Scientist: The target is enamine/imine deaminase from Actinomycetes, possibly just one domain of it: MLSETFSAPGAPAPAARYSPVVRRGPLLAVSGQVPFVPGRLDGPVPGFREQARAVFTHLRELLGTAGAAVSDVLMVRIYLAREEDFAAMNELFDEVFGEVAPARTTIWVQLPGGLLIEADVLAVVGA

The starting nanobody, numbered sequentially along the chain, is: QVQLQESGGGLVEAGGSLRLSCLGSGLSGRIDEMGWFRQAPGKEREFVASIFAYIDSTNYADSVKGRFTISRDNAKNTVYLQMSSLKPEDTAVYYCAGRNLAEPAVWGQGTQVTVSS

Co-folded model of the target and the binder:
């Protein structure tokens, strides 16, 4: 099947050098999602759980735009800024992916600008 | 101290275009999201557009999609709002705001945009 690209609320302007979601045949890749939420610029400073919920919500929404579901996810990569957030991340991960139990990598890295979490997924969808 | 200053407002006829600028100072290179809000007389402030510098993500209110474009020049610490196909309903004070996720947003003082019919 031909490569298809998808976008969702909050997607960058078309001058972007990457796509939020790319599908090629049965493979679907979702670019790293960060916890920015439209209209939230003037809200309170988000803690880890609020950031993590936003990231997982973005992943779910983008999967949906490409006709996929959480159950199609093969691999999740989680990038954390702080070691103390691991337990909370696992709790929220289980809420979203617990029944699916996809493969997962979790690493700790320096994330810019107060980001505490970023995540991407690889999914496999039917033809 | 982070400070934001808007410019580019003014009077324009319906159907016209206008470009707003928001210059940041004192940023220490740490503003990750910048955006525009507007407030018409007697109405609540509403979101217009925002941009995330390092992930190239933009967001727009439904009322301005397809007509407004937000962009950023990181070298100048400036965010632009290109407004096209302006309508009288776009008349408002436009406020720039910026933040990172560790701190509350900083606001500019606003610039008036008036669209005549």
């Amino acid at each position: 099947m031909l490569s298809e690209t998808f976008s969702a609320p909050g997607a960058p302007a078309p001058a972007a050098r990457y796509s939020p979601v790319v599908r090629r045949g049965p493979l679907l890749a979702v670019s790293g999602q960060v916890p920015f939420v439209p209209g939230r610029l003037d809200g309170p400073v988000p803690g880890f759980r609020e950031q993590a919920r936003a990231v997982f919500t973005h992943l779910r929404e983008l999967l949906g735009t490409a006709g996929a579901a959480v159950s199609d996810v093969l691999m999740v990569r989680i990038y954390l800024a702080r070691e103390e957030d691991f337990a909370a991340m696992n709790e929220l991960f289980d809420e979203v992916f617990g029944e699916v139990a996809p493969a997962r990598t979790t690493i700790w890295v320096q994330l810019p600008g107060g980001l505490l979490i970023e995540a991407d997924v690889l999914a496999v969808v039917g033809a | 101290q982070v400070q934001l200053q808007e410019s580019g407002g003014g009077l324009v006829e319906a159907g016209g275009s206008l470009r707003l600028s928001c210059l940041g100072s004192g940023l220490s290179g740490r503003i990750d999201e910048m955006g525009w809000f507007r407030q018409a007389p007697g109405k609540e402030r509403e979101f217009v557009a925002s941009i995330f510098a390092y992930i190239d993500s933009t967001n727009y209110a439904d009322s301005v999609k397809g007509r407004f474009t937000i962009s950023r020049d990181n070298a100048k610490n400036t965010v632009y709002l290109q407004m096209s196909s302006l309508k009288p309903e776009d008349t408002a004070v436009y406020y720039c705001a910026g933040r990172n996720l560790a701190e509350p947003a900083v606001w500019g003082q606003g610039t008036q945009v008036t669209v005549s019919s």

Colleague: All structures and binding effects here are computer predictions, not measurements.

Scientist: What does p.Ser57Phe do in the binder's CDR2?

Colleague: Computed binding is essentially unchanged, so the starting design remains the parent, the best so far. Serine only grazes target Pro12, whereas phenylalanine lies against Pro12, Ala13 and Pro38. Binder Glu33 loses contact with target Phe36, which may offset that gain.

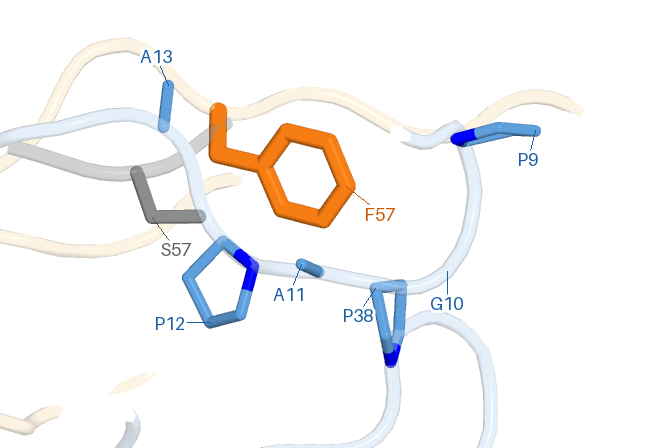
p.Ser57Phe near target Pro12, Ala13 and Pro38, with the old side chain gray, the new one orange and target residues blue. Each close-up shows one of several predicted models, with close polar atoms joined by dashes; some don't hold up in repeat predictions, and the text doesn't count them.

Scientist: How about p.Leu101Thr/p.Glu103Arg/p.Pro104Phe in CDR3?

Colleague: Computed binding goes down, and the parent stays. There is no reliable pose to inspect. In the parent, Leu101 nestles among target Pro35, Phe36, Pro46, Gly114 and Leu115, while Pro104 rests on Val45 and Glu103 skims it. Small, polar threonine may fill that greasy site poorly, but the other replacements could also be responsible.

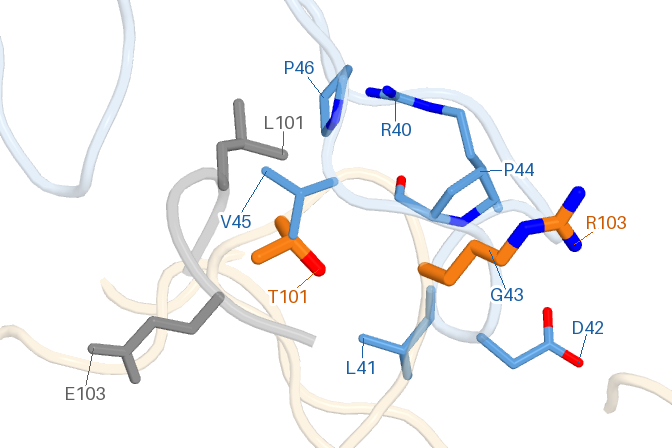
p.Leu101Thr/p.Glu103Arg beside target Arg40 through Pro46, with the variant overlaid on the parent's pose.

Scientist: And p.Gly35Ser/p.Phe52Met/p.Ser57Asn, across CDR1 and CDR2?

Colleague: This design is predicted to impair binding and is dropped. Its placement on the target is uncertain. The parent's Phe52 leans on target Phe36, while Gly35 and Ser57 only brush Leu41 and Pro12, respectively. Losing the aromatic pairing is a plausible cause, though it isn't tested alone.

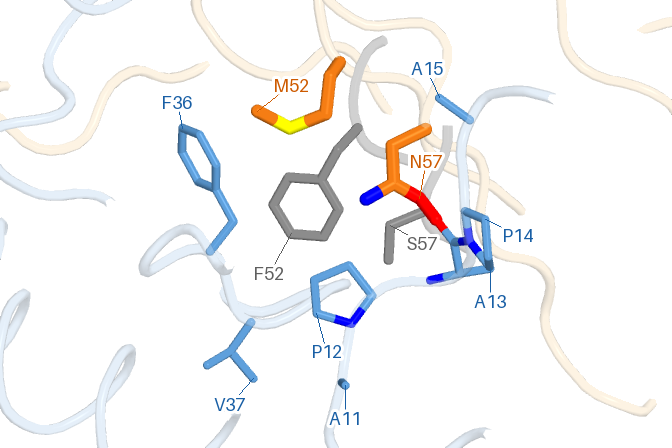
p.Ser57Asn/p.Phe52Met with target Ala11 through Ala15, Phe36 and Val37.

Scientist: What happens with p.Ile55Val in CDR2?

Colleague: Computed binding holds about level, so we keep the parent. Isoleucine lightly touches target Tyr18 and Val34; the shorter valine sits against Ala13 and Ala15. Binder Phe52 gains target Pro38 while binder Glu33 loses target Phe36, apparently an even trade.

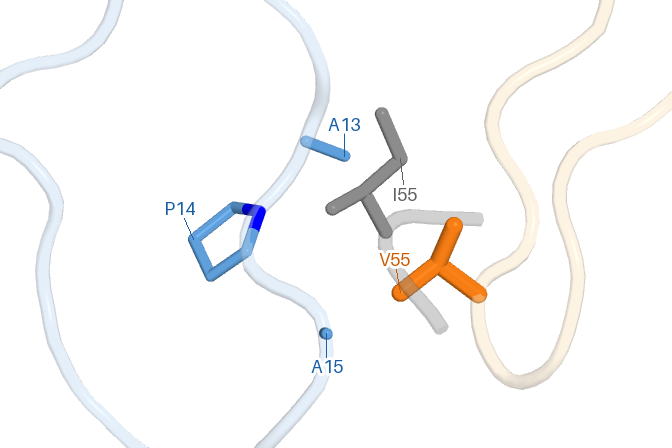
p.Ile55Val near target Ala13, Pro14 and Ala15, with the parent overlaid on the new pose.

Scientist: What about p.Glu33Ile/p.Phe52Leu/p.Arg99Asn, one in each CDR?

Colleague: Computed binding goes down, with no dependable pose, and the design is set aside. In the parent, Glu33 contacts target Phe36 and Leu41, and Phe52 contacts Phe36. Arg99 lies along target Leu41 and hydrogen-bonds to the backbone of Leu41 and Gly43. Asparagine probably lacks that reach, but the blame can't be divided.

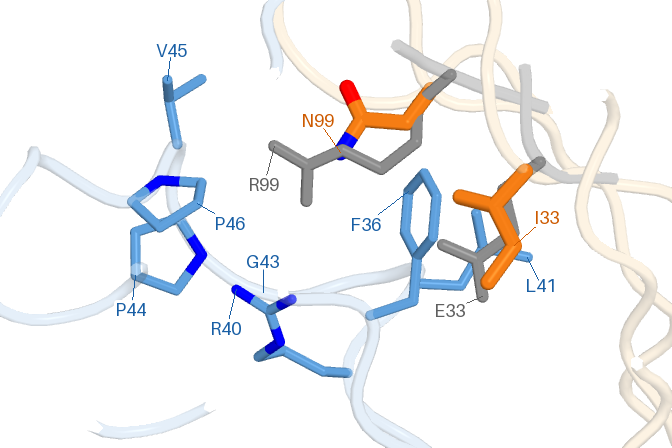
p.Arg99Asn/p.Glu33Ile near target Phe36, Leu41 and Gly43, with the variant overlaid on the parent's pose.

Scientist: What does p.Ala102Ser do in CDR3?

Colleague: Computed binding goes up sharply, making this the new parent. Both alanine and serine only skim target Val45 and Gly114. Binder Phe52 gains target Pro38, but Glu33 loses target Phe36, Phe47 loses target Gly39, and Arg99 loses its hydrogen bond to target Leu41. These contacts don't explain the gain; perhaps the hydroxyl favors a useful loop shape.

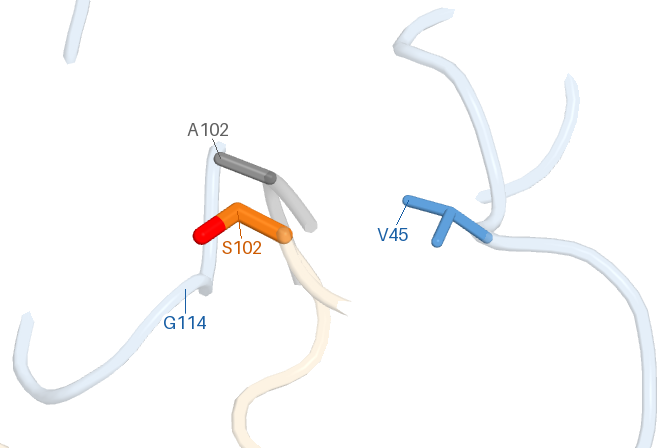
p.Ala102Ser beside target Val45 and Gly114.

Scientist: And p.Arg30Ser/p.Gly98Met, in CDR1 and CDR3?

Colleague: The pair is predicted to improve binding, and both replacements carry forward. Arg30 grazes target Pro112 and Gly113, and serine grazes just Gly113. Position 98 stays in faint contact with target Leu41. Binder Arg99 regains its hydrogen bond to the Leu41 backbone, so the benefit may be indirect, and neither replacement can claim it alone.

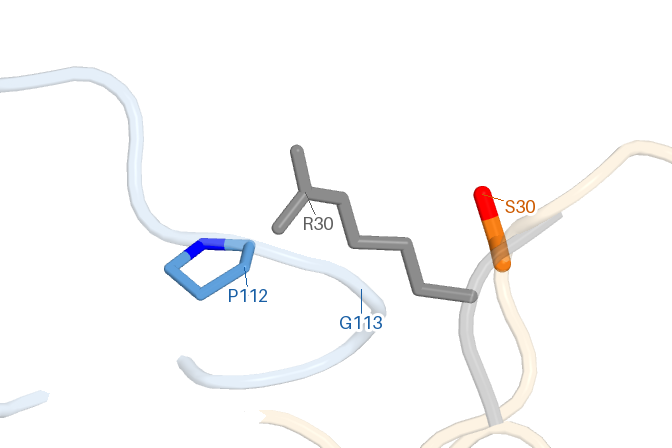
p.Arg30Ser near target Pro112 and Gly113.

Scientist: How does p.Asp32Thr/p.Asp56Asn/p.Glu103Ile fare?

Colleague: Computed binding goes up, and this becomes the parent. In CDR1, Thr32 keeps aspartate's contacts with target Phe36 and Gly113, but loses Leu115 and a hydrogen bond to the Gly114 backbone. Asn56 loses a slight contact with target Ala15, and Ile103 skims Val45 as glutamate did. Binder Leu101 gains packing against target Pro35 and a backbone-to-backbone hydrogen bond with Gly113. Each replacement removes a negative charge, which may suit this largely nonpolar surface.

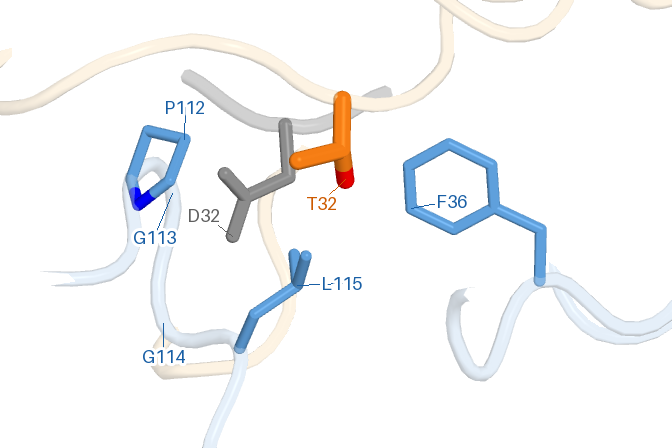
p.Asp32Thr with target Phe36 and Pro112 through Leu115.

Scientist: What about p.Thr32Ser/p.Gly35Asn/p.Leu101Phe?

Colleague: Computed binding goes down steeply, so the parent stands. Ser32 lets go of target Phe36 and Gly113, Asn35 presses on Leu41, and Phe101 keeps leucine's partners. The binder shifts, making some new contacts, but its Glu33, Phe37 and Phe52 lose target Leu41, Asp42 and Val37, respectively. Added bulk at 35 or 101 might displace it, or threonine's methyl group may be missed.

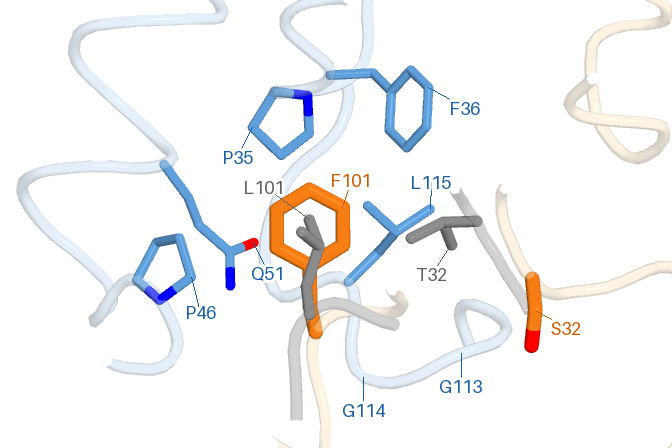
p.Leu101Phe/p.Thr32Ser with target Pro35, Phe36, Pro46, Gln51 and Gly113 through Leu115.

Scientist: And p.Ala53Trp/p.Leu101Gln?

Colleague: It is predicted to impair binding and isn't kept. In CDR2, Trp53 makes no lasting contact, whereas alanine grazes target Phe36. Gln101 retains the backbone bond to target Gly113 but loses Pro35, Pro46 and Gln51. A polar amide probably suits this hydrophobic site less well, though tryptophan may contribute. New contacts from binder Ile55 and Asn56 to target Ala15 don't rescue the design.

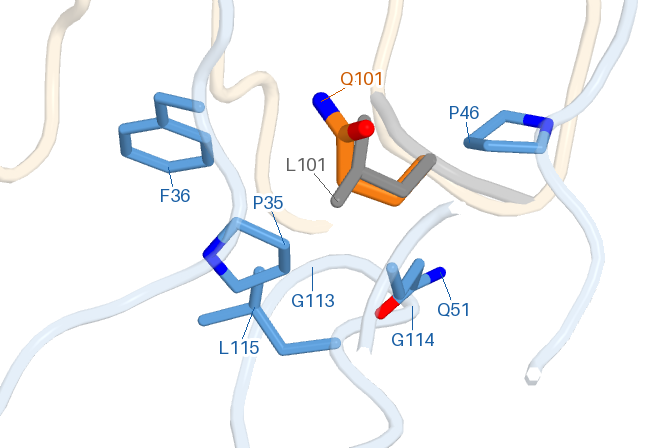
p.Leu101Gln among target Pro35, Phe36, Pro46, Gln51 and Gly113 through Leu115.

Scientist: What comes of p.Ser30Arg/p.Thr32Tyr/p.Asn56Pro?

Colleague: Computed binding goes far down, and we keep the parent. Tyr32 adds packing with target Pro112 and Leu115 and a hydrogen bond to the Pro112 backbone. Pro56 reaches target Ala13, Arg30 stays marginal, and binder Tyr54 loses target Phe36. The contacts hardly explain so large a drop; proline may strain CDR2, or tyrosine may crowd its neighbors.

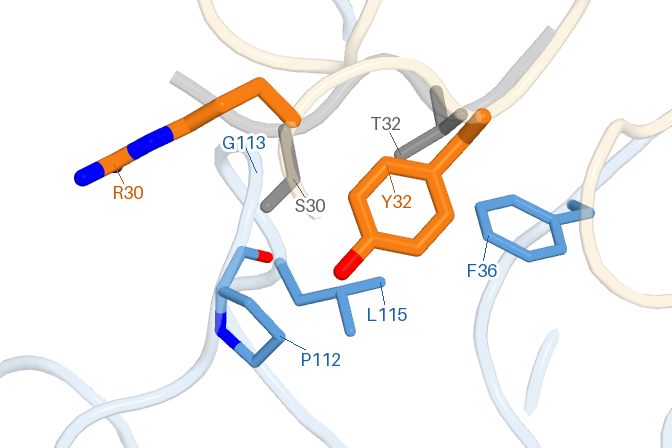
p.Thr32Tyr/p.Ser30Arg near target Phe36, Pro112, Gly113 and Leu115.

Scientist: How about p.Ala97Leu/p.Asn100Met/p.Pro104Gly in CDR3?

Colleague: They are predicted to impair binding severely and are discarded. No trustworthy pose emerges. In the parent, Ala97 sits against target Leu41, Asn100 against Gly113, and Pro104 just reaches Val45. Leucine might overfill the space by Leu41, and glycine might loosen the loop, but those are inferences.

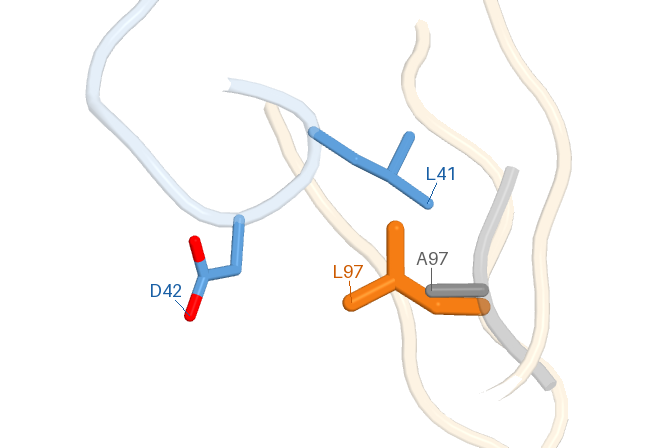
p.Ala97Leu beside target Leu41 and Asp42.

Scientist: What does p.Ile31Leu do in CDR1?

Colleague: Computed binding goes down heavily, so isoleucine stays. It has no consistent target contact, whereas leucine reaches Pro112 and Gly113. However, binder Thr32 loses target Phe36 and Gly113, and binder Phe52 loses target Val37. Isoleucine may support a loop shape that positions its neighbor.

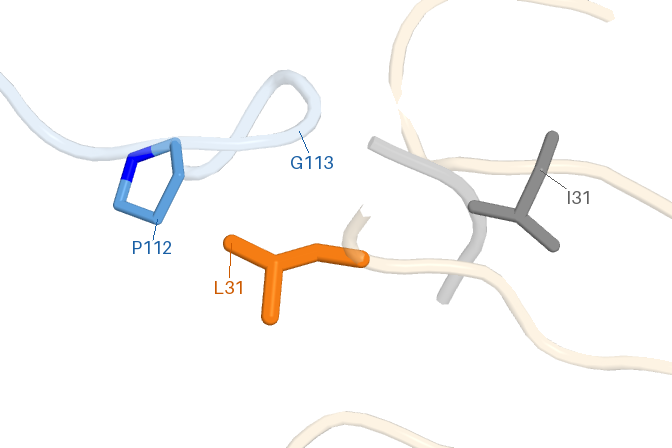
p.Ile31Leu near target Pro112 and Gly113.

Scientist: And p.Leu101Ile?

Colleague: A large drop in binding is predicted, and leucine is retained. Isoleucine keeps the same target partners, including the Gly113 backbone bond. Binder Tyr54 and Ile55 gain target Leu115 and Val34, respectively, but Arg99 loses its hydrogen bond to target Leu41. Branching closer to the backbone may alter the fit of CDR3, suggesting that hydrophobicity alone is not enough here.

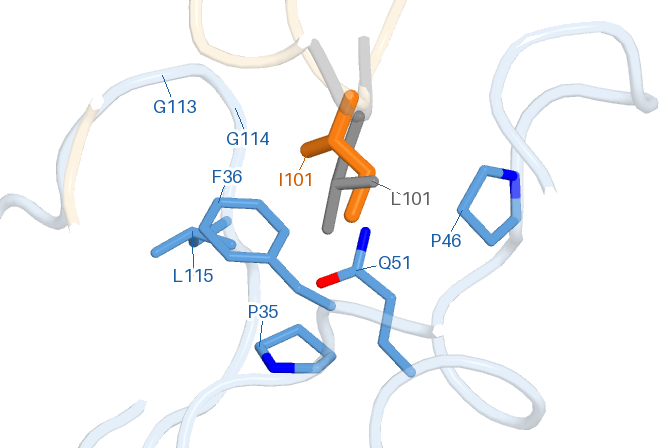
p.Leu101Ile among target Pro35, Phe36, Pro46, Gln51 and Gly113 through Leu115.

Scientist: What about p.Gly35Ile/p.Tyr54Ile/p.Asn56Leu?

Colleague: Computed binding goes down markedly, leaving the parent in place. Ile35 presses on target Leu41, Ile54 keeps Pro112 but trades Phe36 for Leu115, and Leu56 packs and forms backbone hydrogen bonds with Ala15 and Ala16. The binder moves, and despite other new contacts, its Thr32, Glu33 and Phe37 lose target Phe36, Leu41 and Asp42, respectively. As with Asn35, a side chain at 35 may pry at the Leu41 site, though it is never changed alone.

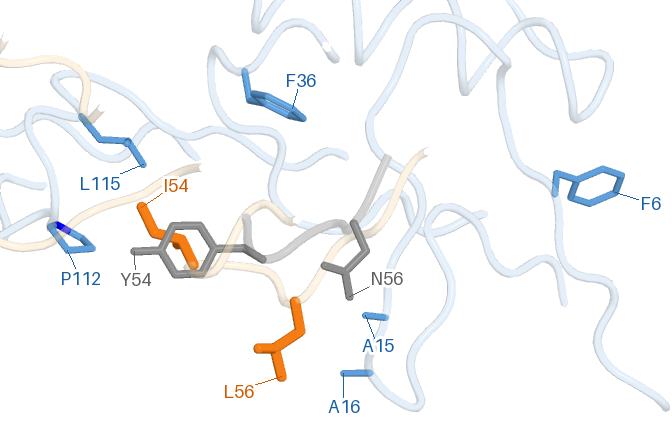
p.Tyr54Ile/p.Asn56Leu with target Ala15, Ala16, Phe36, Pro112 and Leu115.

Scientist: And p.Phe52Tyr/p.Ser102Gly?

Colleague: This is predicted to impair binding greatly and isn't adopted. Tyr52 keeps target Phe36 but exchanges packing on Val37 and Pro38 for a hydrogen bond to the Val37 backbone, and the binder shifts. Gly102 keeps serine's faint contacts. Either the added hydroxyl or a floppier CDR3 could be responsible.

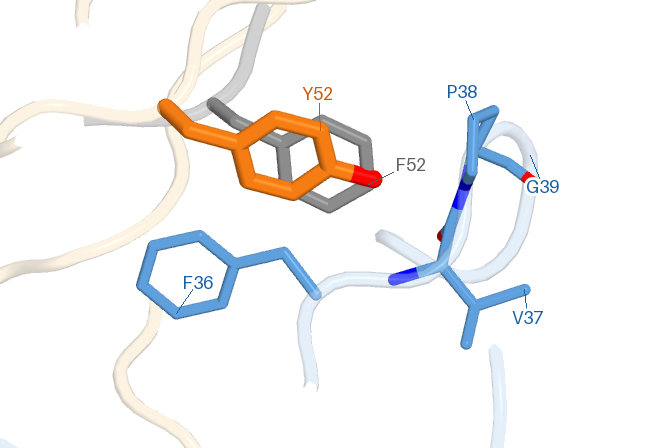
p.Phe52Tyr beside target Phe36, Val37, Pro38 and Gly39.

Scientist: Which design comes out best overall?

Colleague: The one carrying p.Arg30Ser/p.Asp32Thr/p.Asp56Asn/p.Gly98Met/p.Ala102Ser/p.Glu103Ile. Its computed binding is far above the start, and its interface is predicted with confidence.

Its sequence is: QVQLQESGGGLVEAGGSLRLSCLGSGLSGSITEMGWFRQAPGKEREFVASIFAYINSTNYADSVKGRFTISRDNAKNTVYLQMSSLKPEDTAVYYCAMRNLSIPAVWGQGTQVTVSS

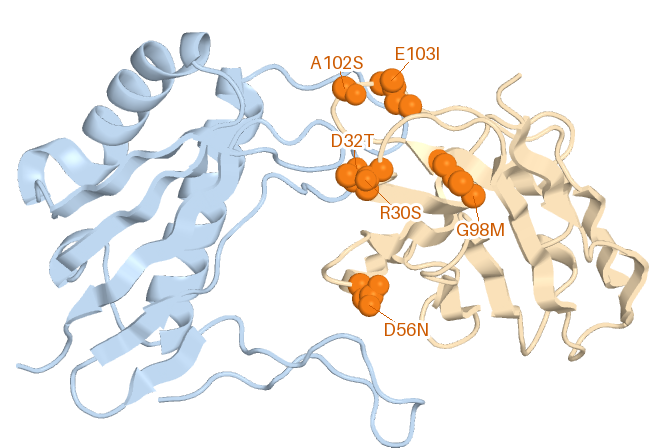
The final complex, with the target pale blue, the binder pale orange and side chains that differ from the start as orange spheres.

Scientist: So what does this target want from a binder?

Colleague: The predictions favor a close, mostly nonpolar fit against its loops. Binder Leu101 fills the site lined by target Pro35, Phe36, Pro46, Gln51, Gly114 and Leu115, with a backbone bond to Gly113. Aromatic Phe52 and Tyr54, along with Thr32 and Ile55, surround target Phe36. Binder Glu33, Phe37, Ala97 and Ala105 enclose target Leu41, while long Arg99 donates hydrogen bonds to the backbone of Arg40, Leu41 and Gly43. Framework Phe37 and Trp107 meet target Asp42.

Away from that core, the predictions favor Ser102 and Ile31, each supported by a single replacement, and, less certainly, fewer acidic side chains at the rim. They argue against even isoleucine at 101. From combined replacements, they also caution against enlarging Gly35 or Ala97 and changing Phe52 or Arg99. Above all, avoid chasing extra contacts that disturb the fit around target Phe36 and Leu41.